# Shaping a nanobody against RraB

The site considered here on RraB, a ribonuclease E inhibitor from Gammaproteobacteria, sets nonpolar helix and strand surfaces beside a cluster of acidic side chains. A binder has to cover the greasy parts while compensating any polar groups that it cuts off from water. Every structure and every verdict on binding below comes from computation, not experiment.

The target sequence, possibly a single domain of the protein: MNIRTFLLGLIIANSYAYGADMRDILGKKITLDSLNEMFQNIKNETSWNISGPMLWGYFFTHHEPQKLEQAAEVLIKQGYKYVDIYLSDKDDPNEPDIYWLHVEKVEIHSPKTLDKRNDELYIFANKYALDSYDGMDVGPVKQ

The starting nanobody: EVQLVESGGGVVQPGGSLRLSCVASRIFFSPYRMAWYRQTPGNQRDWLATISSDGTTKYADSVKGRFTVSRDNAKNTVYLQMNSLRPEDTALYYCRDLDRGYWGQGTLVTVSS

Here is the predicted structure of the unmutated complex.
């Protein structure tokens, strides 16, 4: 293999690796298109003002509850309200334990701003070695 | 803070049918598992059936073949179709979000002549 052929192979390999889909690396499953569809469904099926202040819940999972406790401390400093850490029920006792962290925040989102928030939380889960960021829910702000 | 609301309970004769509904007050953006349980006085809640977001189902042996769990994700609703009901099916029926840990408040089913 001559130097030119080797250098070309290295360039292609580096470009391919650098261009790897970050969504796959971060485990991102919630797409902007799915958020657009969901906002439209909420507008059609509820009386909510989804474009106004809403109570947004955010969920992480991990096999160890202590790691979720540490993540919760960081999220609280970022302005999230802690709701709970809990063990998921198992249908099959041979399945591993899965713990959930639930935090929430009153926010105003569009599909695009929520997609950005989801990217931040996928990155957060990766940074703190959590098993997943498992998405969000939404409902009206409580009185 | 009510997160899940069951409905559709009532009084039915043996051999009859009922369809229970469970409506979530919050809308989820991710896959989640929903389940049905029932409870008689003085006992723990018994698991009956689970449905995942892709429609995959599991059933307890005591209800297999008589009960069917289904979901309508657009309506944020899970159903339990109960057929061939027996007096021993008399219970308070609960839905649960297995992944978020929410319970409903229950709906009463009474099977009696």
């Amino acid at each position: 293999m001559n130097i030119r052929t080797f250098l070309l192979g290295l360039i292609i390999a580096n470009s391919y690796a650098y261009g790897a889909d970050m969504r796959d690396i971060l485990g991102k499953k919630i797409t902007l298109d799915s958020l657009n569809e969901m906002f439209q469904n909420i507008k059609n099926e509820t009386s909510w003002n989804i474009s106004g202040p809403m109570l947004w819940g955010y969920f992480f999972t991990h096999h160890e509850p202590q790691k979720l406790e540490q993540a919760a401390e960081v999220l609280i400093k970022q302005g999230y309200k802690y709701v709970d850490i809990y063990l998921s029920d198992k249908d099959d006792p041979n399945e591993p334990d899965i713990y959930w962290l639930h935090v929430e925040k009153v926010e105003i989102h569009s599909p695009k701003t929520l997609d950005k928030r989801n990217d931040e939380l996928y990155i957060f889960a990766n940074k703190y070695a959590l098993d997943s960021y498992d998405g969000m829910d939404v409902g009206p702000v409580k009185q | 803070e009510v997160q899940l609301v069951e409905s559709g309970g009532g009084v039915v004769q043996p051999g009859g049918s009922l369809r229970l509904s469970c409506v979530a007050s919050r809308i989820f953006f991710s896959p989640y598992r929903m389940a049905w349980y029932r409870q008689t006085p003085g006992n723990q809640r018994d698991w009956l059936a689970t449905i995942s977001s892709d429609g995959t189902t599991k059933y307890a042996d005591s209800v297999k073949g008589r009960f069917t769990v289904s979901r309508d994700n657009a309506k944020n609703t899970v159903y339990l179709q109960m057929n061939s009901l027996r007096p021993e099916d008399t219970a308070l029926y609960y839905c649960r979000d297995l992944d978020r840990g929410y319970w409903g408040q229950g709906t009463l089913v009474t099977v009696s002549s």

Residues are numbered sequentially along each chain, without an antibody numbering scheme. Each step makes one or more substitutions in the nanobody and is compared with the working design, the best one so far.

## CDR1 along the strand edge and helix

Step 1 is R26S. The binder's R26 forms a salt bridge with the target's D137, hydrogen bonds to the backbone of L55, and packs against L55 and D137 through G139. The variant ranks worse and is dropped. It cannot be placed on the target with confidence, so its contacts are unknown, but serine probably lacks the reach and charge to replace arginine.

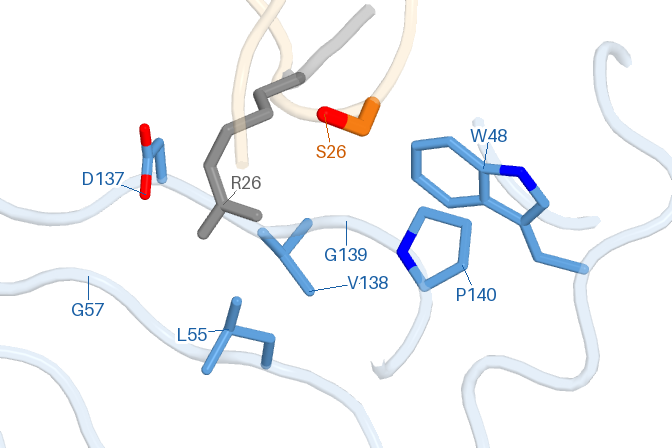
R26S laid onto the earlier pose near target L55, D137 and V138, with the old side chain gray, the new one orange and target residues blue. In every panel, a dashed line is a polar contact in that particular model; the description keeps to bonds found in a majority of the models.

Step 2 tries I27Y. Isoleucine rests on the target's I42 and W48 and pairs its backbone with V138. This substitution is predicted to boost binding and enters the working design. Tyrosine keeps those contacts, extends to M38 and N41 on the helix, and hydrogen bonds to N41. Broader coverage by the ring is the likely benefit, although the binder's F29 shifts its packing and S30 loses a hydrogen bond.

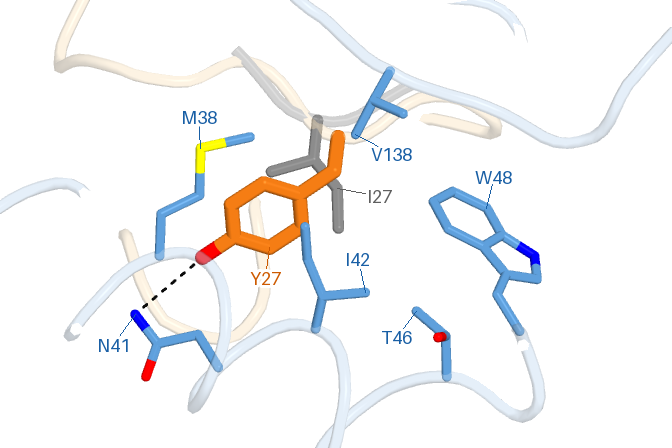
I27Y among target M38, N41, I42 and W48.

Step 3 combines Y27F with S30N. The tyrosine has the contacts just described, while the serine now has no steady partner. The pair ranks better, and both are kept. Phenylalanine preserves the packing without the hydrogen bond to N41, and asparagine hydrogen bonds to the side chain and backbone of the target's D134. The binder's F29 also settles against F39, I42 and W56. Either substitution could be responsible, but the bond to N41 appears dispensable.

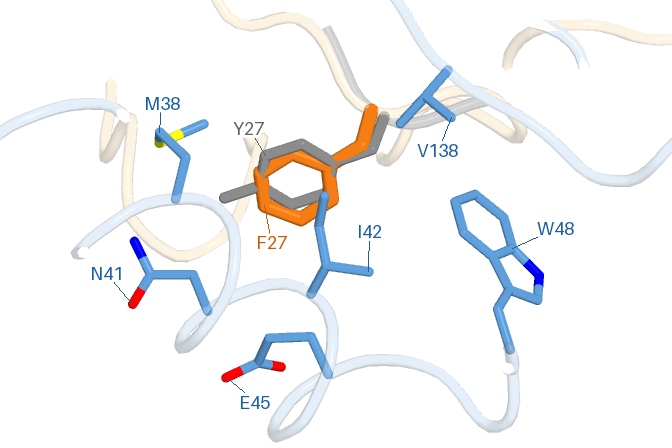
Y27F beside target M38, N41, I42 and W48.

In step 4, F27E replaces the ring lying on the target's M38, N41, I42 and W48. It is predicted to be very harmful and is discarded. Glutamate only grazes W48, D137 and V138, and the backbone pairing with V138 disappears. A carboxylate is costly to strip of water, and this largely nonpolar patch probably offers it little in return.

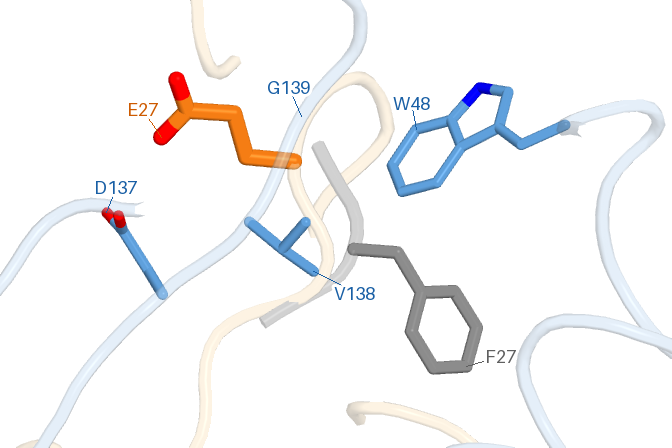
F27E near target W48, D137 and V138, with the old binder laid onto the new pose.

Step 5 moves one residue along to make F28R, where phenylalanine packs against the target's D137. The result ranks better and becomes the working design. Arginine forms a salt bridge with D134, against which the binder's N30 now packs as well. A positive side chain plausibly suits these aspartates better than a neutral ring does.

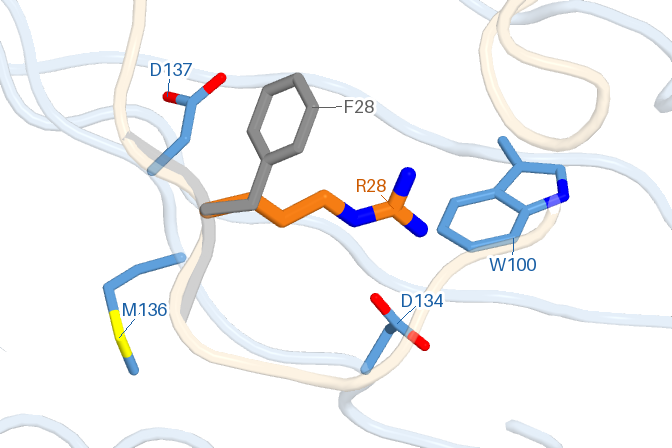
F28R near target W100, D134 and D137.

## The helix patch and the CDR3 contacts

Step 6 brings together F27S, R96L and D99E. In the current model, F27 covers the target's M38, I42, T46 and W48, R96 forms a salt bridge with D89, and D99 leans on W100. Together the substitutions are predicted to diminish binding sharply, and none is kept. Serine gives up M38 and T46, leucine touches D89 without balancing its charge, and glutamate adds a backbone hydrogen bond to W100. The binder's F29 also leaves F39, I42 and W56. Lost packing and the lost salt bridge are both plausible causes.

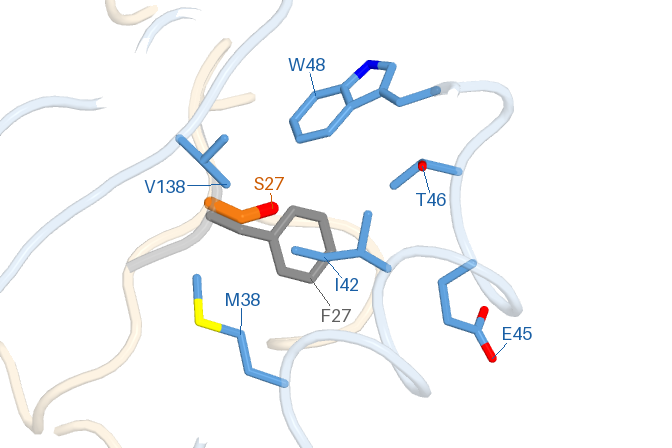
F27S facing target M38, I42, T46 and W48.

Step 7 makes F27I alone, removing the same ring from the target's M38, I42, T46 and W48. It ranks worse, so phenylalanine stays. Isoleucine holds I42, W48 and the backbone pairing but misses M38 and T46, suggesting that a nonpolar side chain also needs enough breadth here.

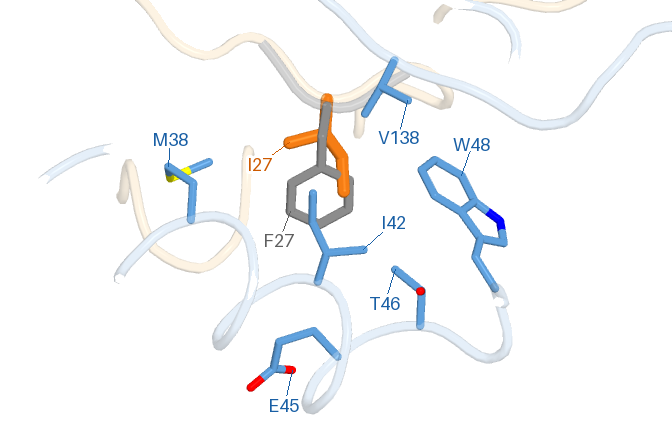
F27I with target M38, I42, T46 and W48.

Step 8 tests Y102W in CDR3, where the tyrosine has no lasting contact with the target. The substitution is predicted to be harmless but brings no gain, and it is not adopted. Tryptophan merely brushes the target's D137, so its extra surface probably goes unused.

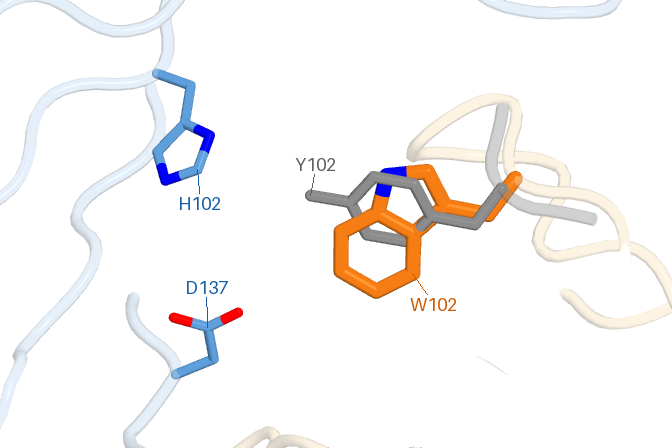
Y102W near target H102 and D137.

## The nonpolar pocket and its neighbors

Step 9 is F29T. This phenylalanine sits among the target's L35, M38, F39, I42, W56, L114, M136 and V138, with its backbone hydrogen bonded to M136. The variant ranks about the same, and the working design is unchanged. Threonine touches only S34, L35, M38 and M136 and loses the backbone bond, while the binder's F27 picks up N41. The contacts do not explain why so much lost packing costs so little.

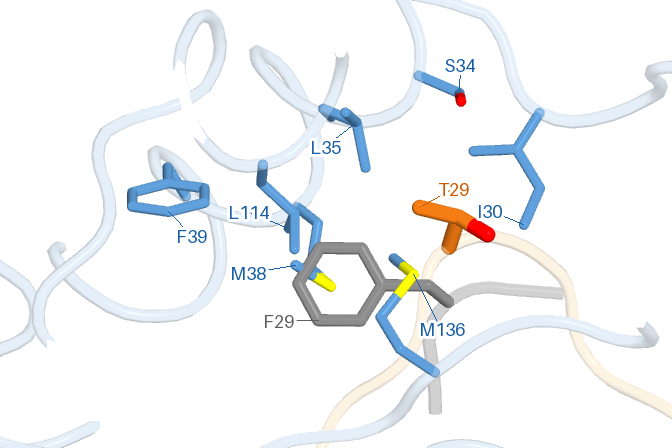
F29T among target S34, L35, M38 and M136.

Step 10 pairs F27I with F29V, replacing both the ring on the helix patch and the ring in that pocket. This combination ranks far worse and is set aside. Isoleucine again misses the target's M38 and T46. Valine lies against I30, S34, M38 and M136 without the backbone bond, and the binder's N30 loses its hold on D134. The drop exceeds that of F27I alone, so valine seems to add a cost, perhaps because a smaller residue at 29 is harder to tolerate once the other ring is gone.

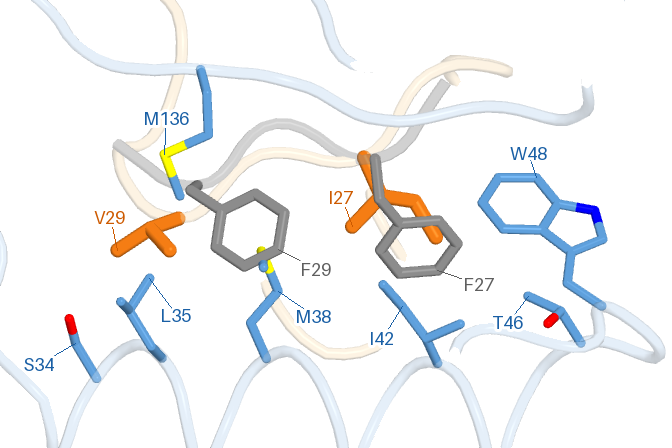
F29V and F27I near target M38, I42, W48 and M136.

Step 11 applies R26S to the present working design, in which arginine still ties together the target's D137, V138 and the backbone of L55. A large loss of binding is predicted, and R26 remains. Serine makes only glancing contact with W48 and V138. The missing salt bridge and hydrogen bond support the reading that this position needs length and charge.

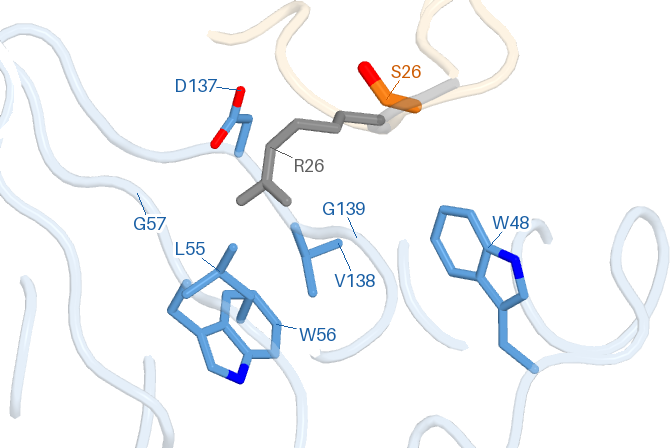
R26S near target W48, L55, D137 and V138.

Step 12 joins F27Y to S52T in CDR2. F27 spans the target's M38, I42, T46 and W48, whereas S52 has no regular partner. The pair is predicted to be harmful and is not carried forward. Tyrosine regains the hydrogen bond to N41 but leaves T46, and threonine scarcely reaches D91. The binder's F29 and N30 also lose some packing. The ring may sit less well with a hydroxyl attached, though S52T could share the blame.

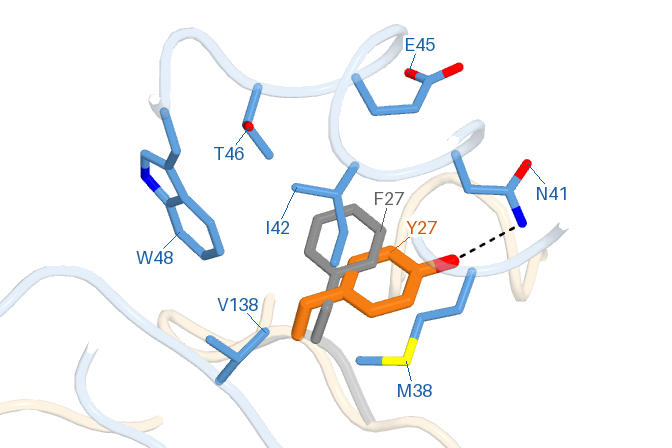
F27Y beside target M38, N41, I42, T46 and W48.

## The acidic loop and the aromatic contacts

Step 13 makes N30T, L98K and R100K. N30 touches the target's I30 and hydrogen bonds to D134. L98 packs on D89 and hydrogen bonds through its backbone to S88 and D89, while R100 lies on F59 and forms a salt bridge with D137. The trio is predicted to boost binding, and all three join the working design.

K98 retains leucine's contacts and adds a salt bridge with the target's D91. K100 keeps F59 and D137 while reaching Y86, and T30 makes only faint contacts. Elsewhere, the binder's Y102 now packs on and hydrogen bonds to Y86, and F27 reaches E45. Placing lysine beside the acidic loop is an attractive explanation, but no substitution is tested separately.

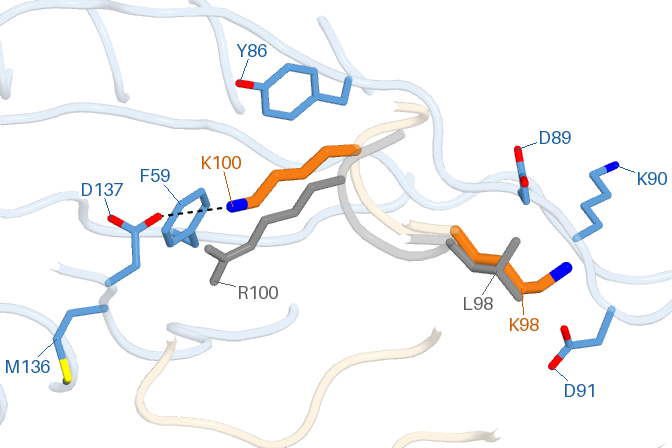
L98K and R100K near target F59, Y86, D89, D91 and D137.

Step 14 tries F27L, with the ring now covering the target's M38, I42, E45, T46 and W48. Leucine ranks far worse and is rejected. It keeps M38, I42, W48 and the backbone pairing but not E45 or T46, and the binder's Y102 parts from Y86. That distant loss hints that the side chain at 27 affects how the whole nanobody sits.

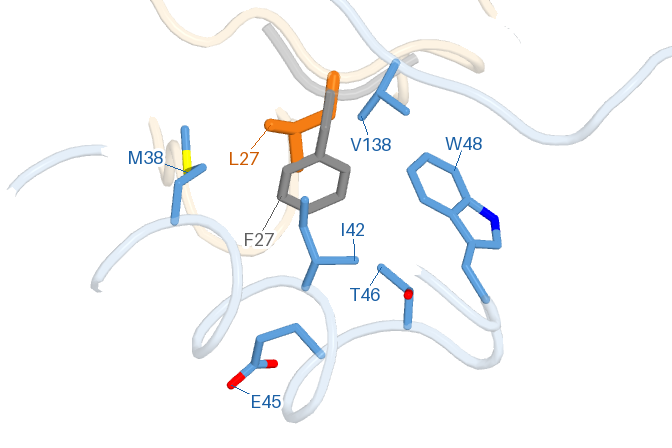
F27L with target M38, I42, E45, T46 and W48.

Step 15 combines R28S, F29Y and R96V. R28 now packs on the target's W100 and D137 instead of pairing with D134, F29 fills its pocket, and R96 pairs with D89. The set is predicted to be very harmful, leaving the working design as it is. Serine hardly touches the target, and valine has no steady contact. Tyrosine hydrogen bonds to S34 but loses F39, I42, W56, L114 and V138. Since threonine is tolerated at 29, lost pocket packing may not be the main cause, and removing two arginines from an acidic site could matter as much.

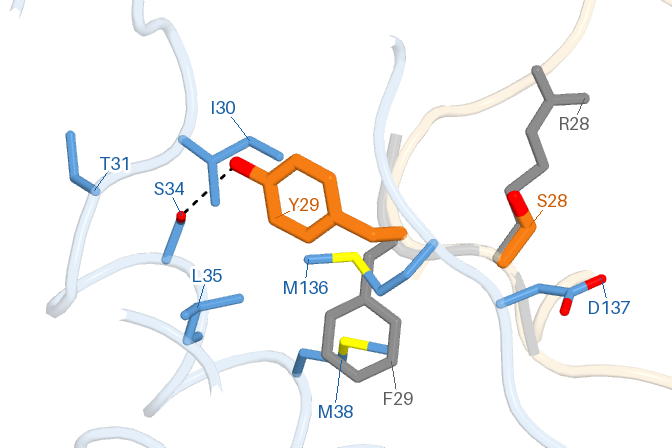
F29Y and R28S near target S34, L35, M38, M136 and D137.

Step 16 revisits F27I, now that the ring's footprint runs from the target's M38 and I42 to E45, T46 and W48. Binding is predicted to diminish, and phenylalanine is retained. Isoleucine packs only on I42 and W48, again pointing to inadequate coverage. It suffers less than leucine despite touching less, possibly because the binder's Y102 stays on Y86.

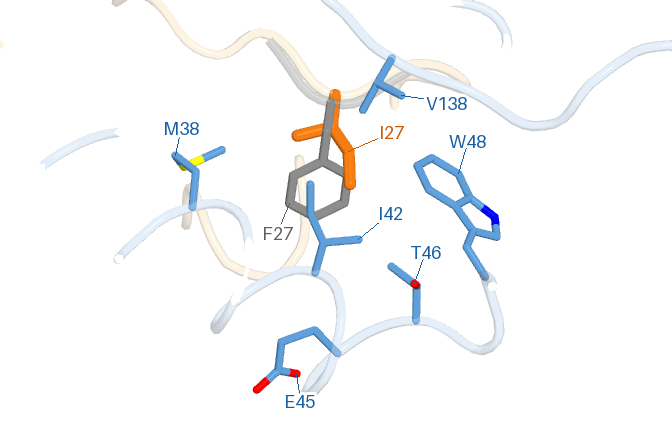
F27I against target I42 and W48, with M38, E45 and T46 nearby.

Step 17 makes F27Y by itself, adding a hydroxyl to the ring on that same target patch. It ranks far worse and is not kept. Tyrosine loses E45 and T46 and forms no hydrogen bond to N41, while the binder's Y102 loses Y86. The hydroxyl may displace the ring without finding a partner. Tyrosine can therefore outrank isoleucine in the starting design yet fall well short of phenylalanine here.

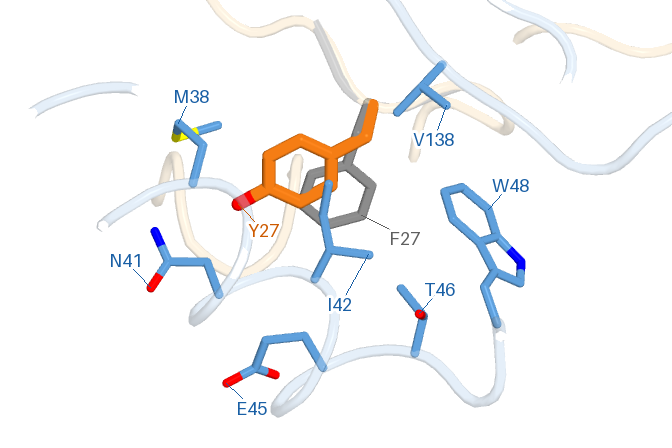
F27Y among target M38, I42, E45, T46 and W48.

Step 18 groups F27Y with R96H and D99Y. F27 covers the helix patch, R96 forms its salt bridge with the target's D89, and D99 hydrogen bonds to S88 while packing on W100. These substitutions are predicted to diminish binding greatly, and none is adopted. Y27 again misses E45 and T46, histidine offers D89 a hydrogen bond in place of the salt bridge, and Y99 packs on Y86 and W100 but releases S88. The binder's Y102 also leaves Y86. F27Y alone produces a large drop, so the effects of the other two remain unclear.

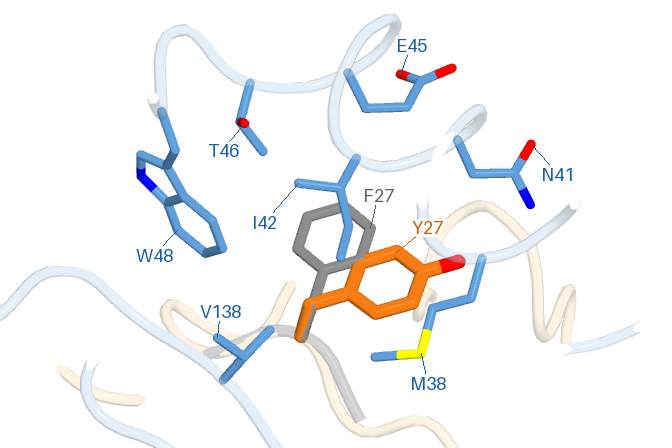
F27Y near target M38, N41, I42 and W48.

## The interface as a whole

The best design overall is the one from step 13, carrying I27F, F28R, S30T, L98K and R100K. It ranks far better than the starting nanobody, and its interface is predicted with confidence.

Its sequence: EVQLVESGGGVVQPGGSLRLSCVASRFRFTPYRMAWYRQTPGNQRDWLATISSDGTTKYADSVKGRFTVSRDNAKNTVYLQMNSLRPEDTALYYCRDKDKGYWGQGTLVTVSS

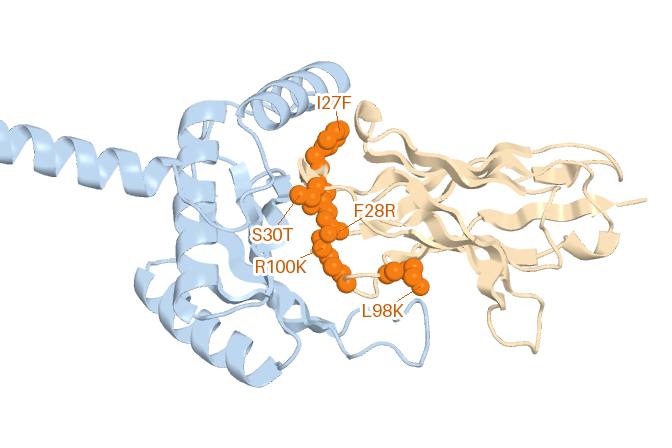
The whole final complex, with the target pale blue, the binder pale orange and side chains that differ from the start as orange spheres.

The predictions favor a CDR1 anchored at positions 26 and 27. Arginine at 26 reaches both the target's D137 and the backbone of L55. Phenylalanine at 27 covers the patch from M38 to W48 while its backbone pairs with V138. Position 28 prefers arginine to phenylalanine near the target's aspartates. F29 fills a nonpolar pocket, although the tolerance of threonine makes its ring less clearly necessary.

In CDR3, the favored design sets R96, K98 and K100 against the target's D89, D91 and D137, respectively, with Y102 on Y86. The case for those positive charges rests on combined substitutions, so their individual worth is uncertain. The predictions argue most clearly against shortening R26 to serine and against replacing F27 with an acidic, aliphatic or hydroxyl-bearing side chain.